The starting design is a nanobody (VHH) that sits against the strands and adjoining loops of its target, an EfeO-type cupredoxin-like domain-containing protein from Actinomycetes. All structures and binding outcomes described here are computed predictions, not experimental measurements.

Target sequence: MTLRMSQPMAAALLAAGALAALTGCAEKSQSGDSKSGAIAVEATDDACKLSRTSAKAGPIAFKVSNQGSKITEFYLYGPDRKVVSEVEGIGPGTSRTMSVKVSEPGAYATACKPGMVGDGIRGKFTVTAKQHG

Starting nanobody sequence: QVQLVESGGGLVQPGGSLRLSCAASGFTISSYAMTWVRQAPGKGPEWIATIYKDGDTNYADSTKGRFTISRDNAKNTLYLQMTSLKPEDTALYYCARFSGGSIYEESGMYRGPGTQVTVSS

This is the structural model for those sequences.
Amino acid sequence: MTLRMSQPMAAALLAAGALAALTGCAEKSQSGDSKSGAIAVEATDDACKLSRTSAKAGPIAFKVSNQGSKITEFYLYGPDRKVVSEVEGIGPGTSRTMSVKVSEPGAYATACKPGMVGDGIRGKFTVTAKQHG
Amino acid sequence: QVQLVESGGGLVQPGGSLRLSCAASGFTISSYAMTWVRQAPGKGPEWIATIYKDGDTNYADSTKGRFTISRDNAKNTLYLQMTSLKPEDTALYYCARFSGGSIYEESGMYRGPGTQVTVSS
């Protein structure tokens, strides 16, 4: 039994393999996903499915995955119908994250635009007041 | 006035290389996602690659590993380096910039006239 011989340096080298698993530490997905959680957007040639259609005001992230055959883009529109944020040029089989800080509650809208023609596939998106602790 | 002008196409043998250029005017290239698209006769447009505002890139599977998108922000110019060219790569290649508008506007696409790439069998 060489556990006592695995002095910190040697065990640290074996734990370096576990430190390589600290890609989980670098991933920060554990804490980021638990707290703010990115909204998944599954874009196809004829659908634009969001994992949530509402969020509190503040930082919001949309992870747009293009599962269709056409290049696509994703938009967030404000209550004034102007573009709040967008990501474009998302080719088939790829993904992009759109991060945006939204300060005003209200009725927003989303769109995926497969083939980058027409009005896109639109949906309602509700931004609620920031929660105070 | 937004303009995009492609150049660098031509006739090349299979396995050859070409570098396409897209000179942009009327806007700052690094402020937009920029895309290369190709269209072969009788086929629909095919997305090739995108370079995003932050410099990240994505590629279509059909050309991944053979084509490289890049830009020179000082020259306001987009590039497509093509290697290991195949007859299937024969197409009109054009660059595009996309911009959205209000919810009532169609997505805008600005593209150039394209540059022909022909890979002889």

Residues are numbered sequentially along each chain, not by an antibody scheme. In the binder's CDR2, Thr50 and Tyr52 hydrogen-bond to the backbone of target Gly89, while Asp54 and Asp56 form salt bridges with target Arg96. Framework Trp47 covers target Ile71, Gly91, Pro92 and Thr94. In CDR3, Phe98 lies against target Ile71, Glu88 and Met116, and Ile103 rests among target Tyr77, Arg81 and Arg122. Each mutant is made from the parent, meaning the best binder so far.

Ile103Leu is predicted to boost binding. Leucine keeps the contacts with target Tyr77, Arg81 and Arg122 and the main-chain hydrogen bond to Arg81, and also reaches target Ala109. Branching farther from the backbone may fit this patch better. Binder Ser107 gains a hydrogen bond to target Lys113, while binder Tyr104 loses one to Arg81. This mutant becomes the parent.

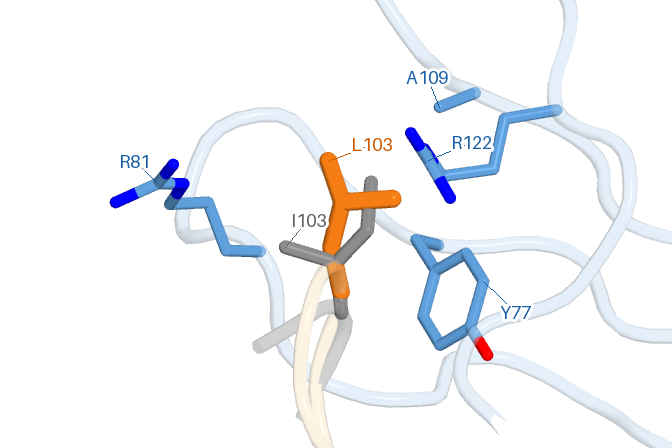
Ile103Leu, with the old side chain in gray, the new one in orange, and target Tyr77, Arg81, Ala109 and Arg122 in blue. These views use one predicted model apiece and draw its polar contacts as dashes; only those that persist from model to model count as bonds in the text.

Gly100Arg, in CDR3, is expected to leave affinity about the same. Glycine only grazes target Tyr75 and Glu86, whereas arginine lies against both and forms salt bridges with target Glu86 and Glu88. The cost of ordering and desolvating a long, charged side chain may cancel these gains. The parent keeps Gly100.

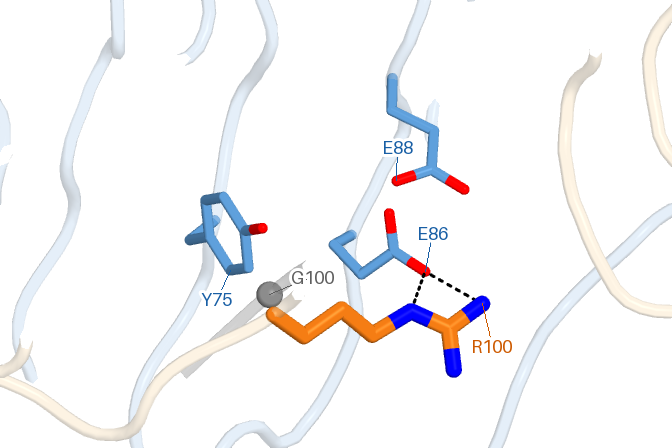
Gly100Arg with target Tyr75, Glu86 and Glu88.

Glu105Asp is predicted to diminish binding sharply. This CDR3 residue makes only glancing contact with the target in either form. However, binder Leu103 loses its contacts with target Tyr77 and Arg81, including the main-chain hydrogen bond, which suggests that the shorter acid shifts the loop. Glu105 stays.

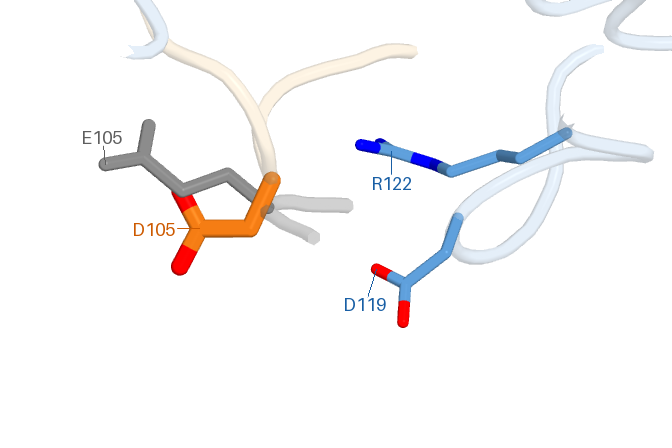
Glu105Asp with target Asp119 and Arg122.

In CDR2, Thr50Ile is expected to reduce affinity greatly. Isoleucine still touches target Gly89 but has no hydroxyl to hydrogen-bond to its backbone. Binder Trp47 also loses target Thr94, and binder Leu103 loses target Ala109 and its bond to target Arg81. Threonine's small polar side chain probably helps seat the whole nanobody, and it is retained.

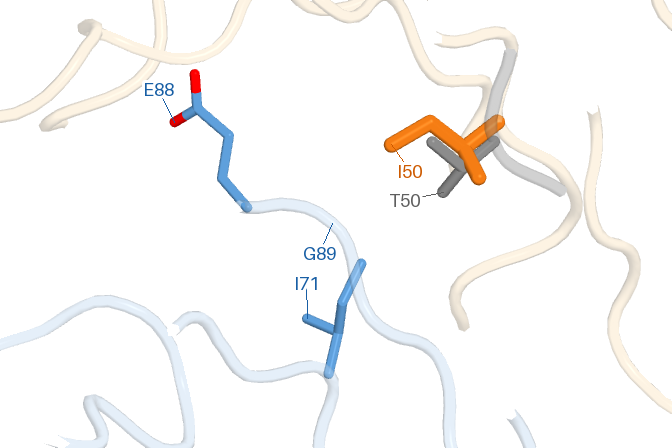
Thr50Ile with target Ile71, Glu88 and Gly89.

Gly101Val, in CDR3, is expected to hurt considerably. Glycine skims target Tyr75, Tyr77, Val83 and Lys113. The valine mutant gains a backbone hydrogen bond to Tyr77, while binder Ser107 loses a hydrogen bond to Tyr75. This exchange hardly explains so large an effect; the loop may need a conformation that only glycine adopts easily. The substitution is dropped.

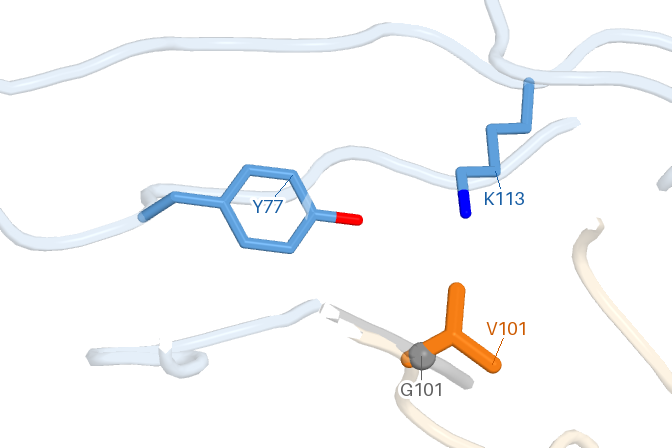
Gly101Val with target Tyr77 and Lys113.

Leu103Val is predicted to diminish binding. Valine keeps contact with target Arg81 but gives up the main-chain hydrogen bond to it, along with target Tyr77, Ala109 and Arg122. It appears too short to span the patch, and leucine remains.

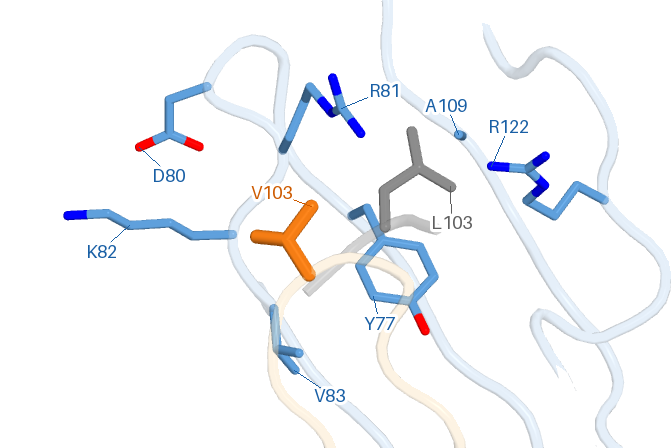
Leu103Val with target residues including Tyr77, Arg81, Ala109 and Arg122.

At the same position, Leu103Arg is expected to reduce affinity severely. All of leucine's contacts disappear, and the new positive charge lies near target Lys82. Repulsion from this basic region plausibly displaces CDR3, since binder Glu106 loses target Gly118 and binder Ser107 loses its hydrogen bonds to target Tyr75 and Lys113. The parent is unchanged.

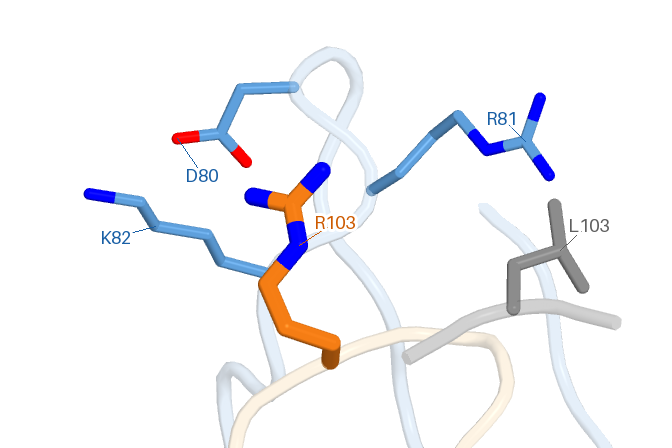
Leu103Arg, with the old binder laid onto the new pose, beside target Asp80, Arg81 and Lys82.

Asn58Asp, in CDR2, is expected to enhance affinity. Both residues rest against target Thr94, so the direct contact does not explain the gain, although a negative charge may suit nearby target Arg96. In CDR1, Ala33 and Thr35 pick up contacts with target Glu88 and Ile71, respectively, while binder Ser107 loses its hydrogen bond to target Tyr75. Asp58 joins Leu103 in the parent.

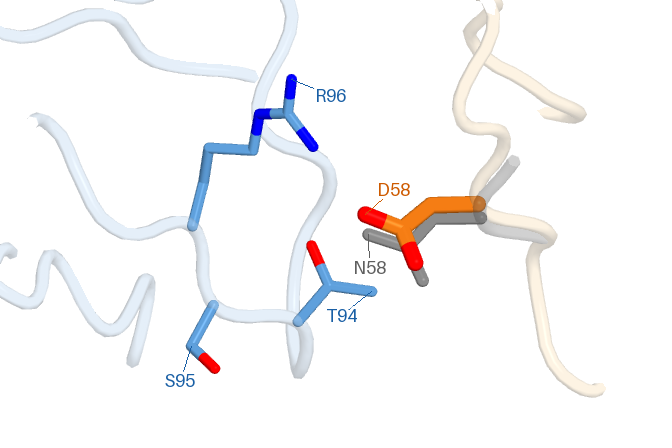
Asn58Asp with target Thr94, Ser95 and Arg96.

Gly101Lys is predicted to diminish binding. Like glycine, lysine only brushes the target, and the backbone hydrogen bond between binder Glu105 and target Lys113 is lost. Because valine and lysine differ so much yet both fare poorly, glycine's small size or backbone freedom is probably what matters. Gly101 is kept.

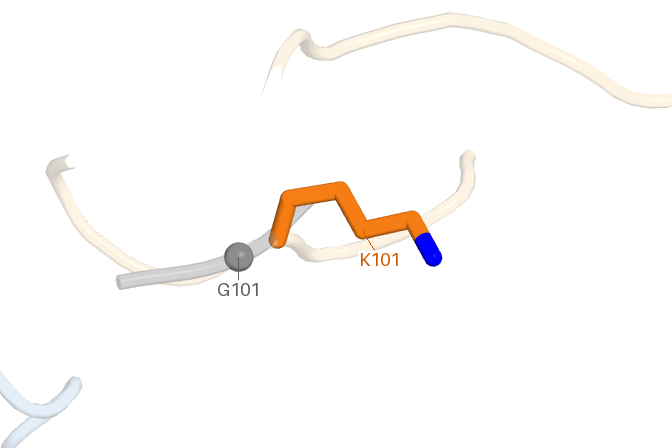
Gly101Lys, with no target residue close enough to be drawn.

Leu103Val, now made in the parent carrying Asp58, is again expected to hurt. Valine makes only marginal contact with target Tyr77, Arg81, Lys82 and Val83, and the main-chain bond to Arg81 is gone. Binder Ser107 also loses its main-chain bond to target Gly118. The preference for leucine holds in both backgrounds, and it stays.

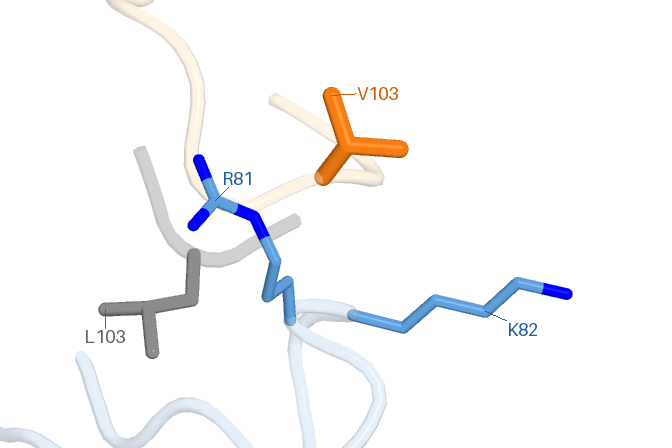
Leu103Val, with the old binder laid onto the new pose, beside target Arg81 and Lys82.

Ser107Gly, in CDR3, makes little difference to predicted binding. Removing the side chain removes hydrogen bonds to target Glu73 and Lys113, but the main-chain bond to target Gly118 survives. The hydroxyl may gain little by exchanging water for these partners. The parent retains serine.

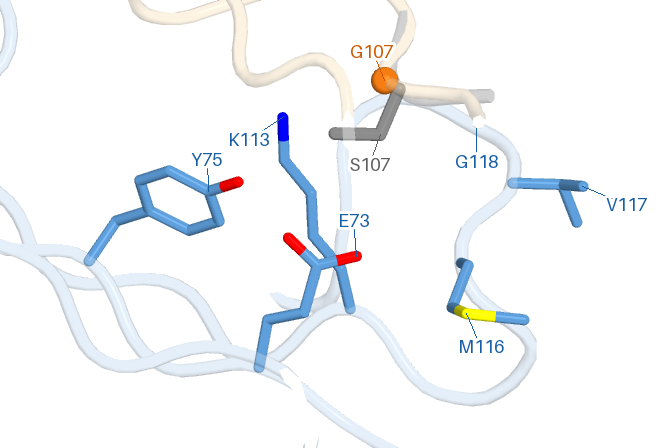
Ser107Gly with target residues including Glu73, Lys113 and Gly118.

Tyr104Gly is expected neither to help nor to hurt. The CDR3 tyrosine leans on target Arg81 and Arg122, whereas glycine scarcely reaches the target. Binder Leu103 gains a backbone hydrogen bond to Arg81, which may offset the loss of the ring. The substitution is not carried forward.

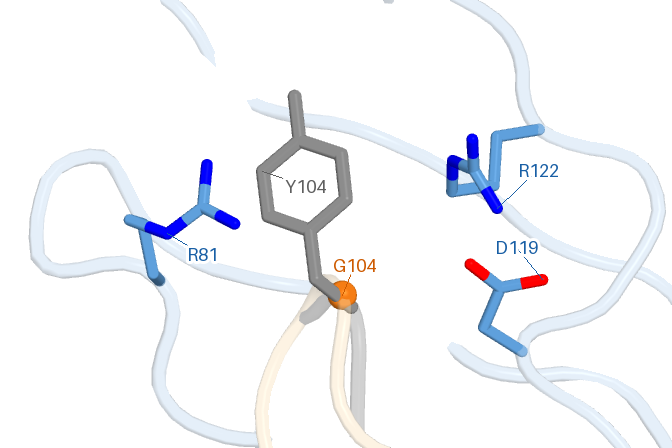
Tyr104Gly with target Arg81, Asp119 and Arg122.

With Phe98Gly, predicted affinity is essentially unchanged. The ring's contacts with target Ile71, Glu88, Gly89 and Met116 fade or vanish, and binder Ser107 loses its hydrogen bond to target Glu73. In possible compensation, binder Met109 settles against Met116 and forms a main-chain hydrogen bond with it. The ring seems dispensable, but the parent stays as it is.

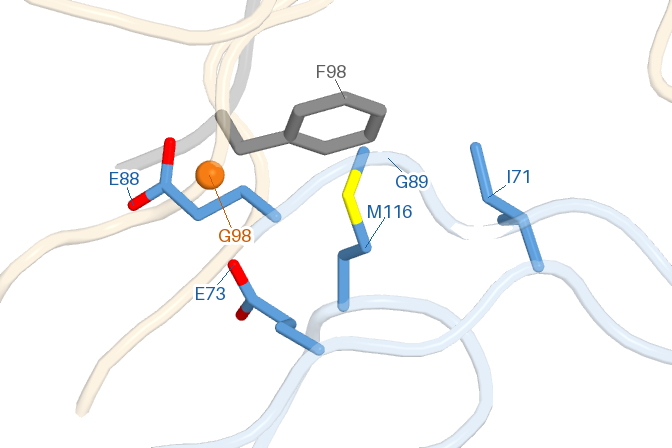
Phe98Gly with target Ile71, Glu73, Glu88, Gly89 and Met116.

Phe98Ser is predicted to boost binding. Serine gives up target Ile71 and Gly89 but stays against target Glu88 and Met116 and adds a hydrogen bond to target Glu73. Binder Met109 again meets Met116. Since removing the ring alone is neutral, the gain likely comes from placing a small hydrogen-bond donor beside the target's acidic side chains. Ser98 enters the parent.

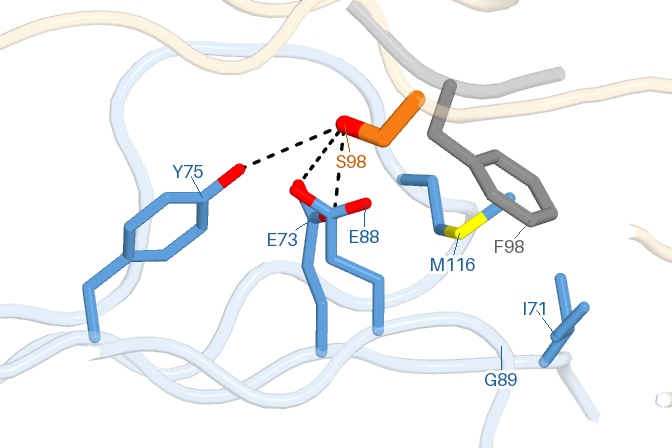
Phe98Ser with target residues including Glu73, Glu88 and Met116.

Asp54Gln, in CDR2, is expected to have no appreciable effect on affinity. The salt bridge to target Arg96 is lost, and glutamine finds no lasting contact in its place. Binder Asp56 also pairs with Arg96 and may be sufficient. Asp54 is retained.

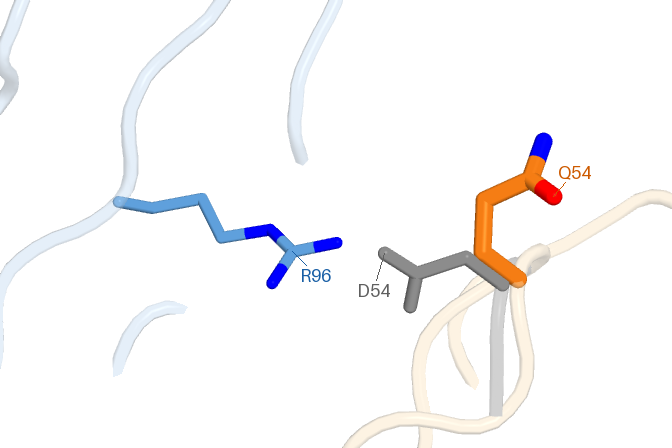
Asp54Gln with target Arg96.

The best design overall carries Asn58Asp, Phe98Ser and Ile103Leu. It is predicted to bind far better than the starting design, and its interface is modelled with confidence.

Final nanobody sequence: QVQLVESGGGLVQPGGSLRLSCAASGFTISSYAMTWVRQAPGKGPEWIATIYKDGDTDYADSTKGRFTISRDNAKNTLYLQMTSLKPEDTALYYCARSSGGSLYEESGMYRGPGTQVTVSS

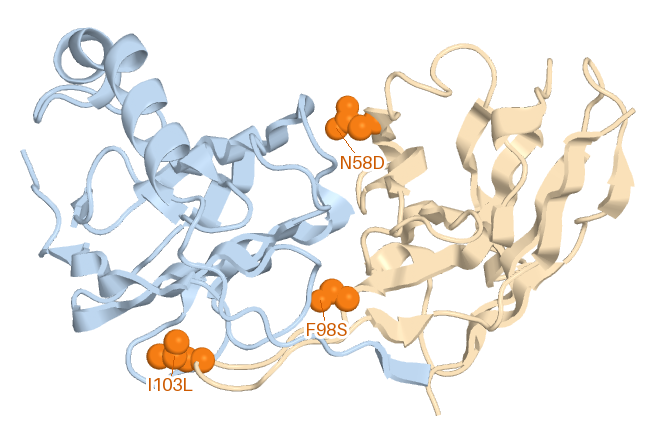
The final complex, with the target in pale blue, the binder in pale orange and the side chains that differ from the start as orange spheres.

Against this target, the predictions favor a binder that engages through both CDR2 and CDR3. In CDR2, they favor threonine at 50, whose hydroxyl meets the backbone of target Gly89, and aspartate at 58, near target Thr94 and Arg96. Binder Trp47 and Asp56 supply a broad aromatic contact and a salt bridge, though neither is varied here. In CDR3, they favor a small polar serine at 98, facing target Glu73, and leucine at 103, spanning target Tyr77, Arg81, Ala109 and Arg122 while its backbone pairs with Arg81. Binder Gly101 and Glu105 are worth keeping despite their light contacts, probably because they support the loop's shape.

The substitutions to avoid in the binder are isoleucine at 50, valine or lysine at 101, valine or arginine at 103, and aspartate at 105. Binder positions 54, 100, 104 and 107 each tolerate the one substitution tried, even when salt bridges or hydrogen bonds come and go. The predictions thus appear to favor side chains that fit closely and keep the loops seated over those that simply add contacts.